Student: The target is the dual-specificity RNA pseudouridine synthase RluA from Pseudomonadota.

Target sequence: MIVYADEAMVVADKPAGLLSVPGRGPDKQDCLVARVRDTYPDALTVHRLDMATSGLIVLGRGPNAQRALSQAFENRRTEKRYIAVVHGHTPDEGEVNLPLITDWPNRPRQKVDHDIGKPSLTRYRIISRDDTTSRVELEPVTGRSHQLRVHMLAIGHPIVGDEFYCPDIPAPRMLLHAERLAVPHPLTGEMVRFYSPAAF

Starting minibinder: GKYIPIKDYNEFLDELEYLKDPKAMRIAGLYFRDNPEEFRLFKKEMKEIYEEILEKHKEDLKIHLEGYEEVMEKMEELYEEIKKEQ

Tutor: All structures here are predicted, and every verdict on binding is computed from them rather than measured.

Student: What does p.His64Lys do in the binder's third helix?

Tutor: It is predicted to destabilize the complex. His64 rests against target Thr45 and Val46 and hydrogen-bonds to the Thr45 backbone. Lysine bonds to the Val46 backbone instead and loses the packing, which suggests that the compact ring fits better.

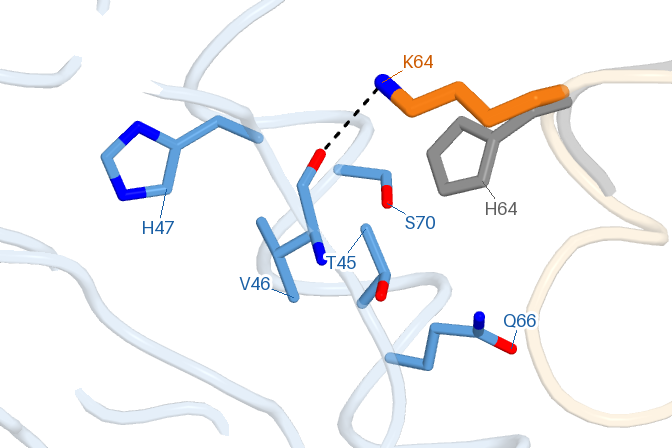
Binder p.His64Lys near target Thr45 and Val46, with the old side chain gray, the new one orange and target residues blue. Throughout, dashed lines are the polar contacts of just the one model drawn; the description keeps to bonds found in a majority of the models.

Student: And p.Asp14Asn, in the first helix?

Tutor: Predicted affinity holds steady. The salt bridge to target Arg48 becomes a hydrogen bond, and the bond to target Ser145 survives, so a neutral polar group seems sufficient. Without a gain, the substitution is not kept.

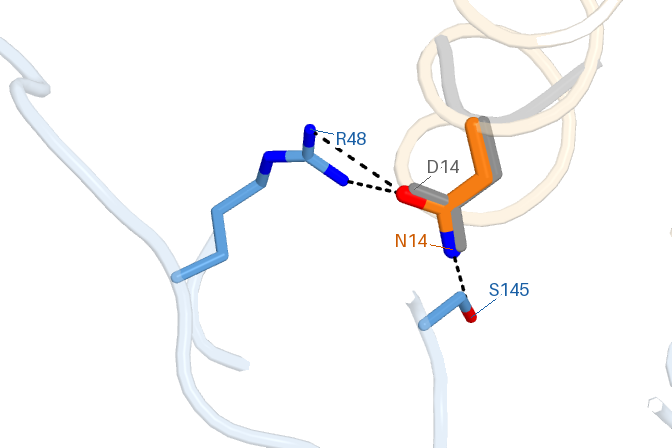
Binder p.Asp14Asn beside target Arg48 and Ser145.

Student: What about p.Ile49Tyr, in the third helix?

Tutor: Predicted affinity falls. Either side chain lies against target Arg24, but other contacts shift: binder Glu48 gains a salt bridge to Arg24, while binder Tyr9 loses target Pro22 and binder Glu59 loses target Arg37 and Leu44. The larger ring may disturb the wider fit.

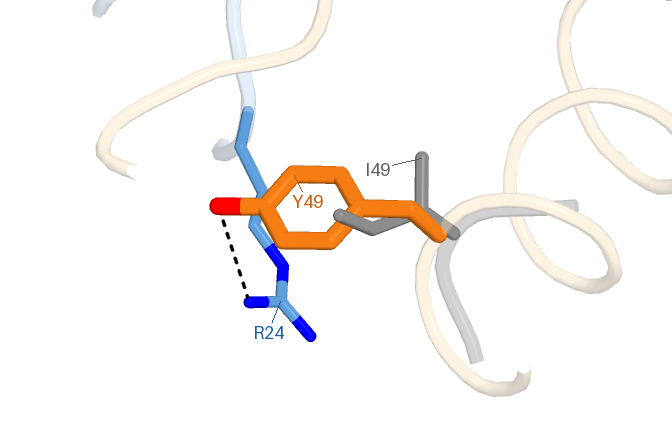
Binder p.Ile49Tyr beside target Arg24.

Student: How does p.Asn10Ala fare in the first helix?

Tutor: It is predicted to stabilize the complex, and this variant becomes the best design so far. Asparagine hydrogen-bonds to target Arg48, whereas alanine only grazes Arg48 and target Val21. Binder Asp8 gains contact with target Gly23, and binder Lys23 loses target Ile116. These contacts hardly explain the gain, though alanine's preference for helices may contribute.

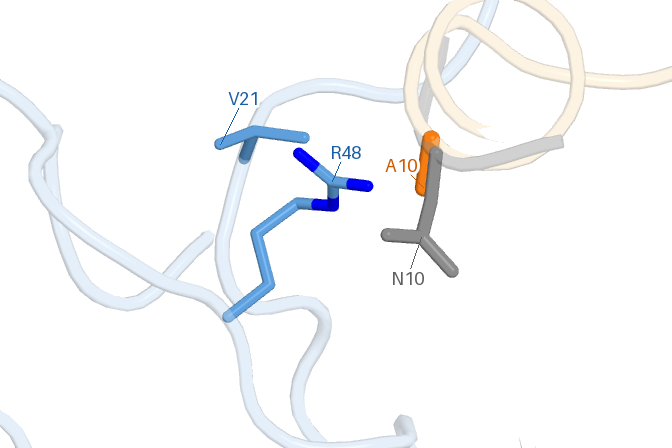
Binder p.Asn10Ala with target Val21 and Arg48.

Student: With Ala10 in place, what does p.Asp60Met do?

Tutor: Predicted affinity falls sharply. Asp60, in the third helix, hydrogen-bonds to both the side chain and backbone of target Thr45, and its own backbone bonds to target Gln66. Methionine bonds to Thr45 through its backbone alone and reaches toward target Pro22, Val33 and Arg37. That new packing apparently cannot replace a short polar anchor.

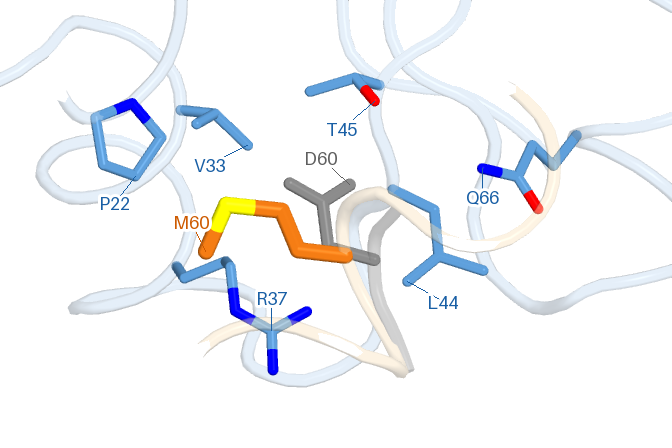
Binder p.Asp60Met among target Pro22, Val33, Arg37, Thr45 and Gln66.

Student: And p.Ala28Ser, in the second helix?

Tutor: Predicted affinity is essentially unchanged, so Ala28 stays. Both small side chains sit against target Trp104, and the hydroxyl finds no new partner on the target.

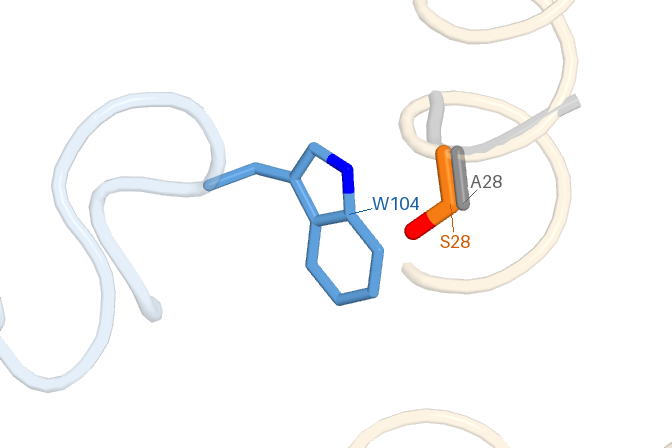
Binder p.Ala28Ser beside target Trp104.

Student: What happens with p.Tyr9Asp, in the first helix?

Tutor: It is predicted to destabilize the complex severely. Tyrosine lies along the target loop of Pro22, Gly23 and Arg24, while aspartate makes only a backbone-to-backbone hydrogen bond with Pro22. Binder Ile4 and Ile6 also lose their backbone bonds to target Arg107 and Arg24, respectively. A short, charged side chain probably cannot cover this loop.

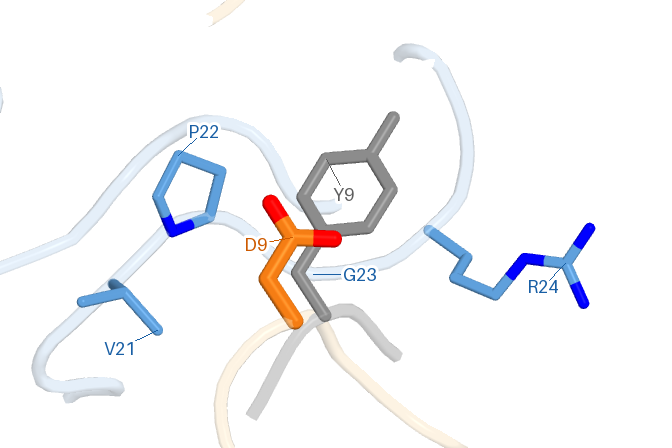
Binder p.Tyr9Asp with target Pro22, Gly23 and Arg24.

Student: What about p.Ile4Phe, in the binder's opening loop?

Tutor: The predicted effect is neutral, so Ile4 remains. Phenylalanine keeps the contact with target Asn106 and the backbone bond to target Arg107. It also reaches target Pro105, without evident benefit.

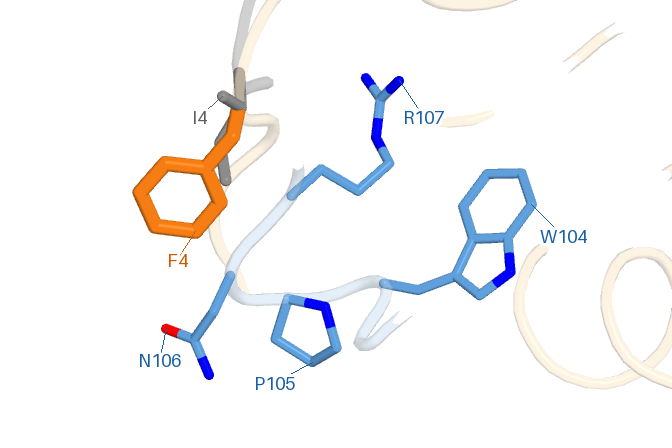
Binder p.Ile4Phe near target Pro105, Asn106 and Arg107.

Student: And p.Glu15Ile, in the first helix?

Tutor: Predicted affinity rises, and Ile15 joins Ala10 in the best design so far. Glu15 forms a salt bridge with target Arg107, whereas isoleucine only brushes that residue and target Trp104. Binder Glu11 takes over the bridge, binder Tyr18 bonds to the backbone of target Thr102, and binder Tyr31 meets target Pro105. The benefit may come through these neighbors.

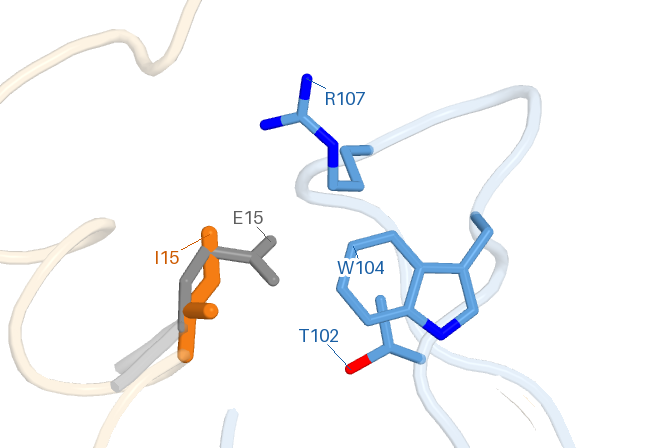
Binder p.Glu15Ile with target Thr102, Trp104 and Arg107.

Student: On that background, what does p.Tyr18Leu do in the same helix?

Tutor: It leaves predicted affinity about level and is not kept. Tyrosine contacts target Ile101, Thr102, Trp104 and Lys118, while leucine scarcely reaches them and loses the Thr102 hydrogen bond. The contacts do not explain this tolerance.

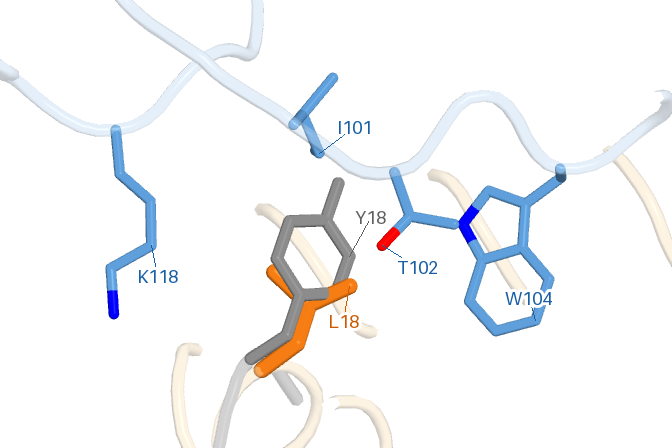
Binder p.Tyr18Leu among target Ile101, Thr102, Trp104 and Lys118.

Student: How about p.His57Val, in the third helix?

Tutor: There is a large fall in predicted affinity. Histidine leans on target Pro22, which valine hardly reaches, and binder Glu59 loses target Arg37 and Leu44. Valine's shorter reach and poorer fit to helices may both matter.

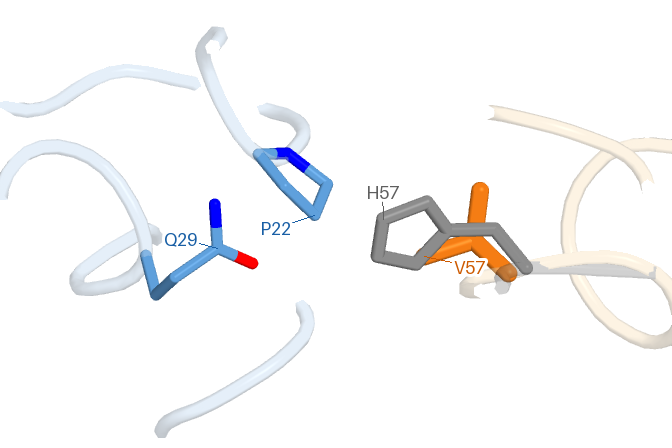
Binder p.His57Val near target Pro22 and Gln29.

Student: And p.Glu45Leu, earlier in that helix?

Tutor: This variant is predicted to destabilize the complex. The salt bridge to target Arg24 gives way to a glancing contact, and binder Tyr18 loses its bond to target Thr102. The arginine seems to favor an acidic partner here.

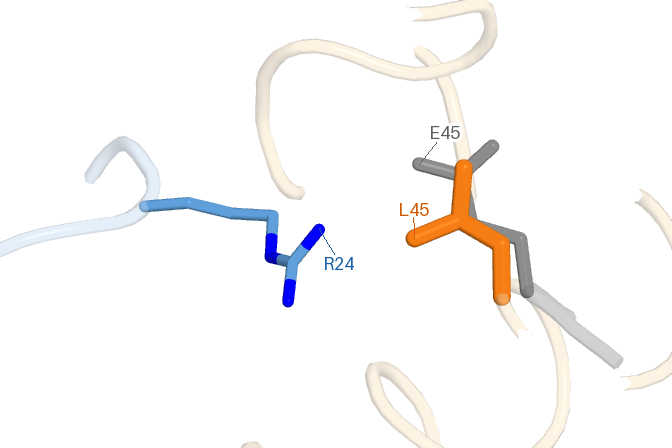
Binder p.Glu45Leu beside target Arg24.

Student: What does p.Ala24Glu do in the binder's second helix?

Tutor: It is predicted to stabilize the complex, so it is carried forward with Ala10 and Ile15. Alanine has no lasting contact with the target. Glutamate lies against target Ile101, hydrogen-bonds to target Thr102 and Trp104, and forms a salt bridge with target Lys118. Binder Tyr18 shifts to bond with target Gln110 and Ser145. Glutamate's length and charge appear well matched to this cluster of hydrogen-bond donors.

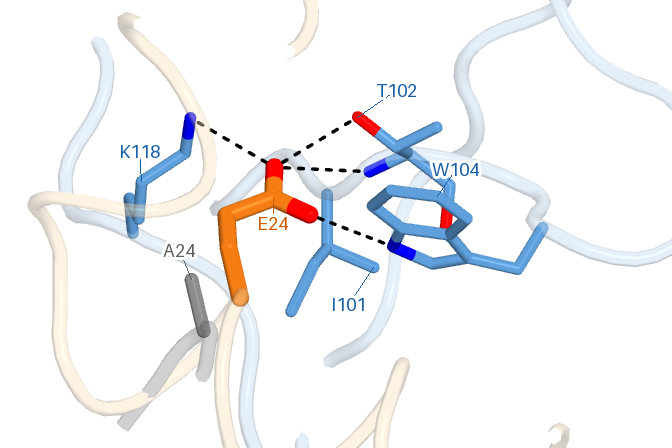
Binder p.Ala24Glu among target Ile101, Thr102, Trp104 and Lys118.

Student: From there, what about p.Glu45Asp?

Tutor: Predicted affinity barely moves, so Glu45 stays. Unlike leucine, aspartate preserves the salt bridge to target Arg24, while binder Glu48 replaces binder Glu52 as another partner. Charge seems to matter more than length.

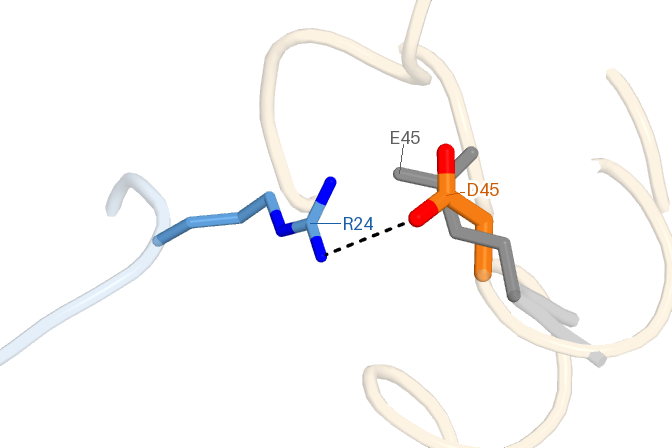
Binder p.Glu45Asp beside target Arg24.

Student: And p.Glu52Arg, also in the third helix?

Tutor: No clear change is predicted, and Glu52 is retained. Its salt bridge to target Arg24 disappears, and arginine finds no steady partner. Binder Glu45 and a regained backbone bond from binder Ile6 may satisfy Arg24 well enough.

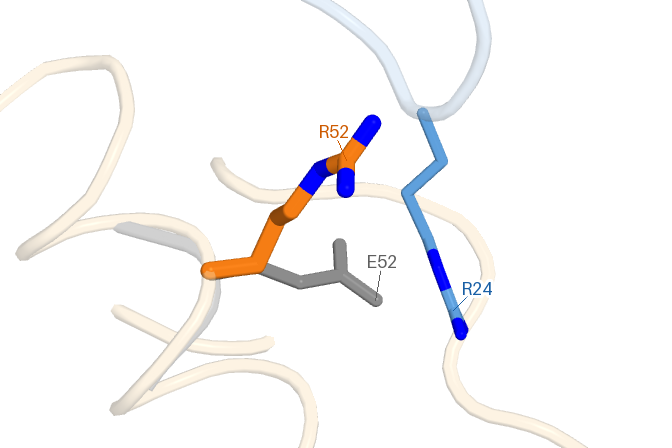
Binder p.Glu52Arg with target Arg24.

Student: How does p.Tyr9Gln fare?

Tutor: Predicted affinity roughly matches the best design so far, which keeps Tyr9. Glutamine gives up target Pro22 and Gly23 but lies against target Arg24 and bonds to its backbone. Compared with aspartate, this suggests that a neutral side chain reaching Arg24 suffices, even without a ring.

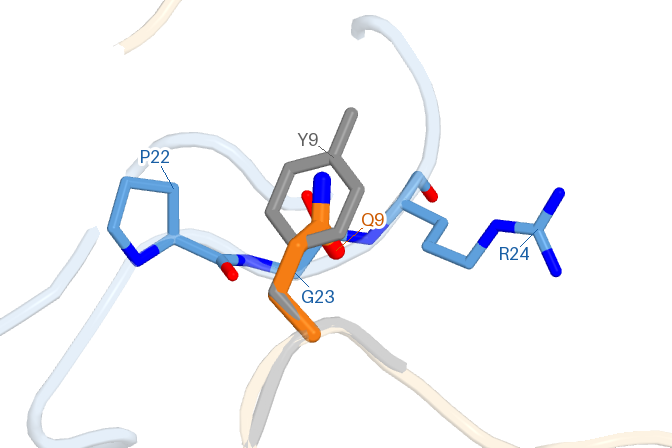
Binder p.Tyr9Gln with target Pro22, Gly23 and Arg24.

Student: And p.Asp60Asn?

Tutor: It makes little predicted difference, so Asp60 stays. Asparagine loses the packing against target Leu44 and Thr45 but preserves the hydrogen bonds to target Thr45 and Gln66. Together with methionine's result, this points to hydrogen bonding as more important than charge.

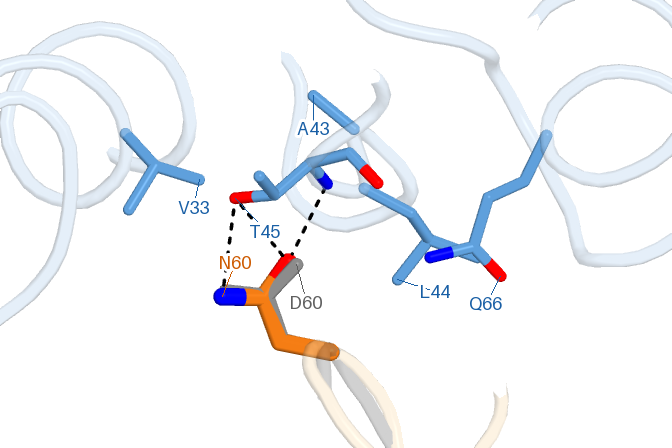
Binder p.Asp60Asn near target Leu44, Thr45 and Gln66.

Student: Which design is best overall?

Tutor: The one carrying p.Asn10Ala/p.Glu15Ile/p.Ala24Glu. Its predicted affinity is far above that of the starting design, and its interface is modelled with confidence.

Final sequence: GKYIPIKDYAEFLDILEYLKDPKEMRIAGLYFRDNPEEFRLFKKEMKEIYEEILEKHKEDLKIHLEGYEEVMEKMEELYEEIKKEQ

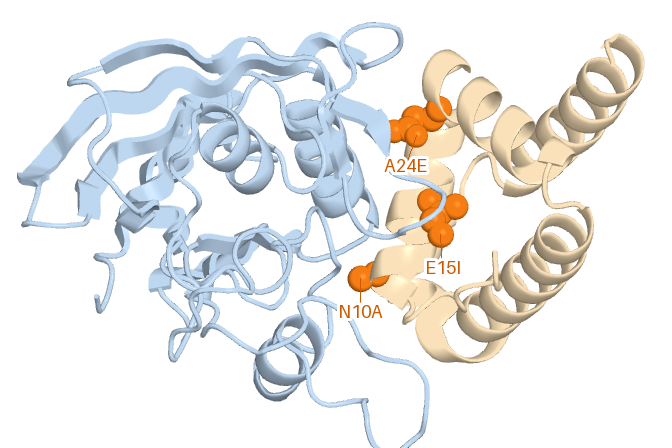
The whole final complex, with the target pale blue, the binder pale orange and the side chains of p.Asn10Ala/p.Glu15Ile/p.Ala24Glu as orange spheres.

Student: What does this target want from a binder?

Tutor: The predictions favor a short hydrogen-bonding side chain, aspartate or asparagine, at binder position 60 facing target Thr45, with histidines at binder positions 57 and 64. Around target Arg24, they favor tyrosine or glutamine at binder position 9, an acid at 45, and isoleucine over tyrosine at 49.

Target Trp104 is surrounded by binder Leu19, Ile27, Ala28, Tyr31, Phe32 and Phe42, and beside that patch the predictions favor binder Glu24 reaching target Thr102 and Lys118. They also prefer binder Ala10 and Ile15 to the original polar residues, although neither makes much contact. Binder positions 4, 14, 18, 28 and 52 tolerate the substitutions tried.

The predictions argue most strongly against aspartate at binder position 9, valine at 57 and methionine at 60, and also against leucine at 45, tyrosine at 49 and lysine at 64.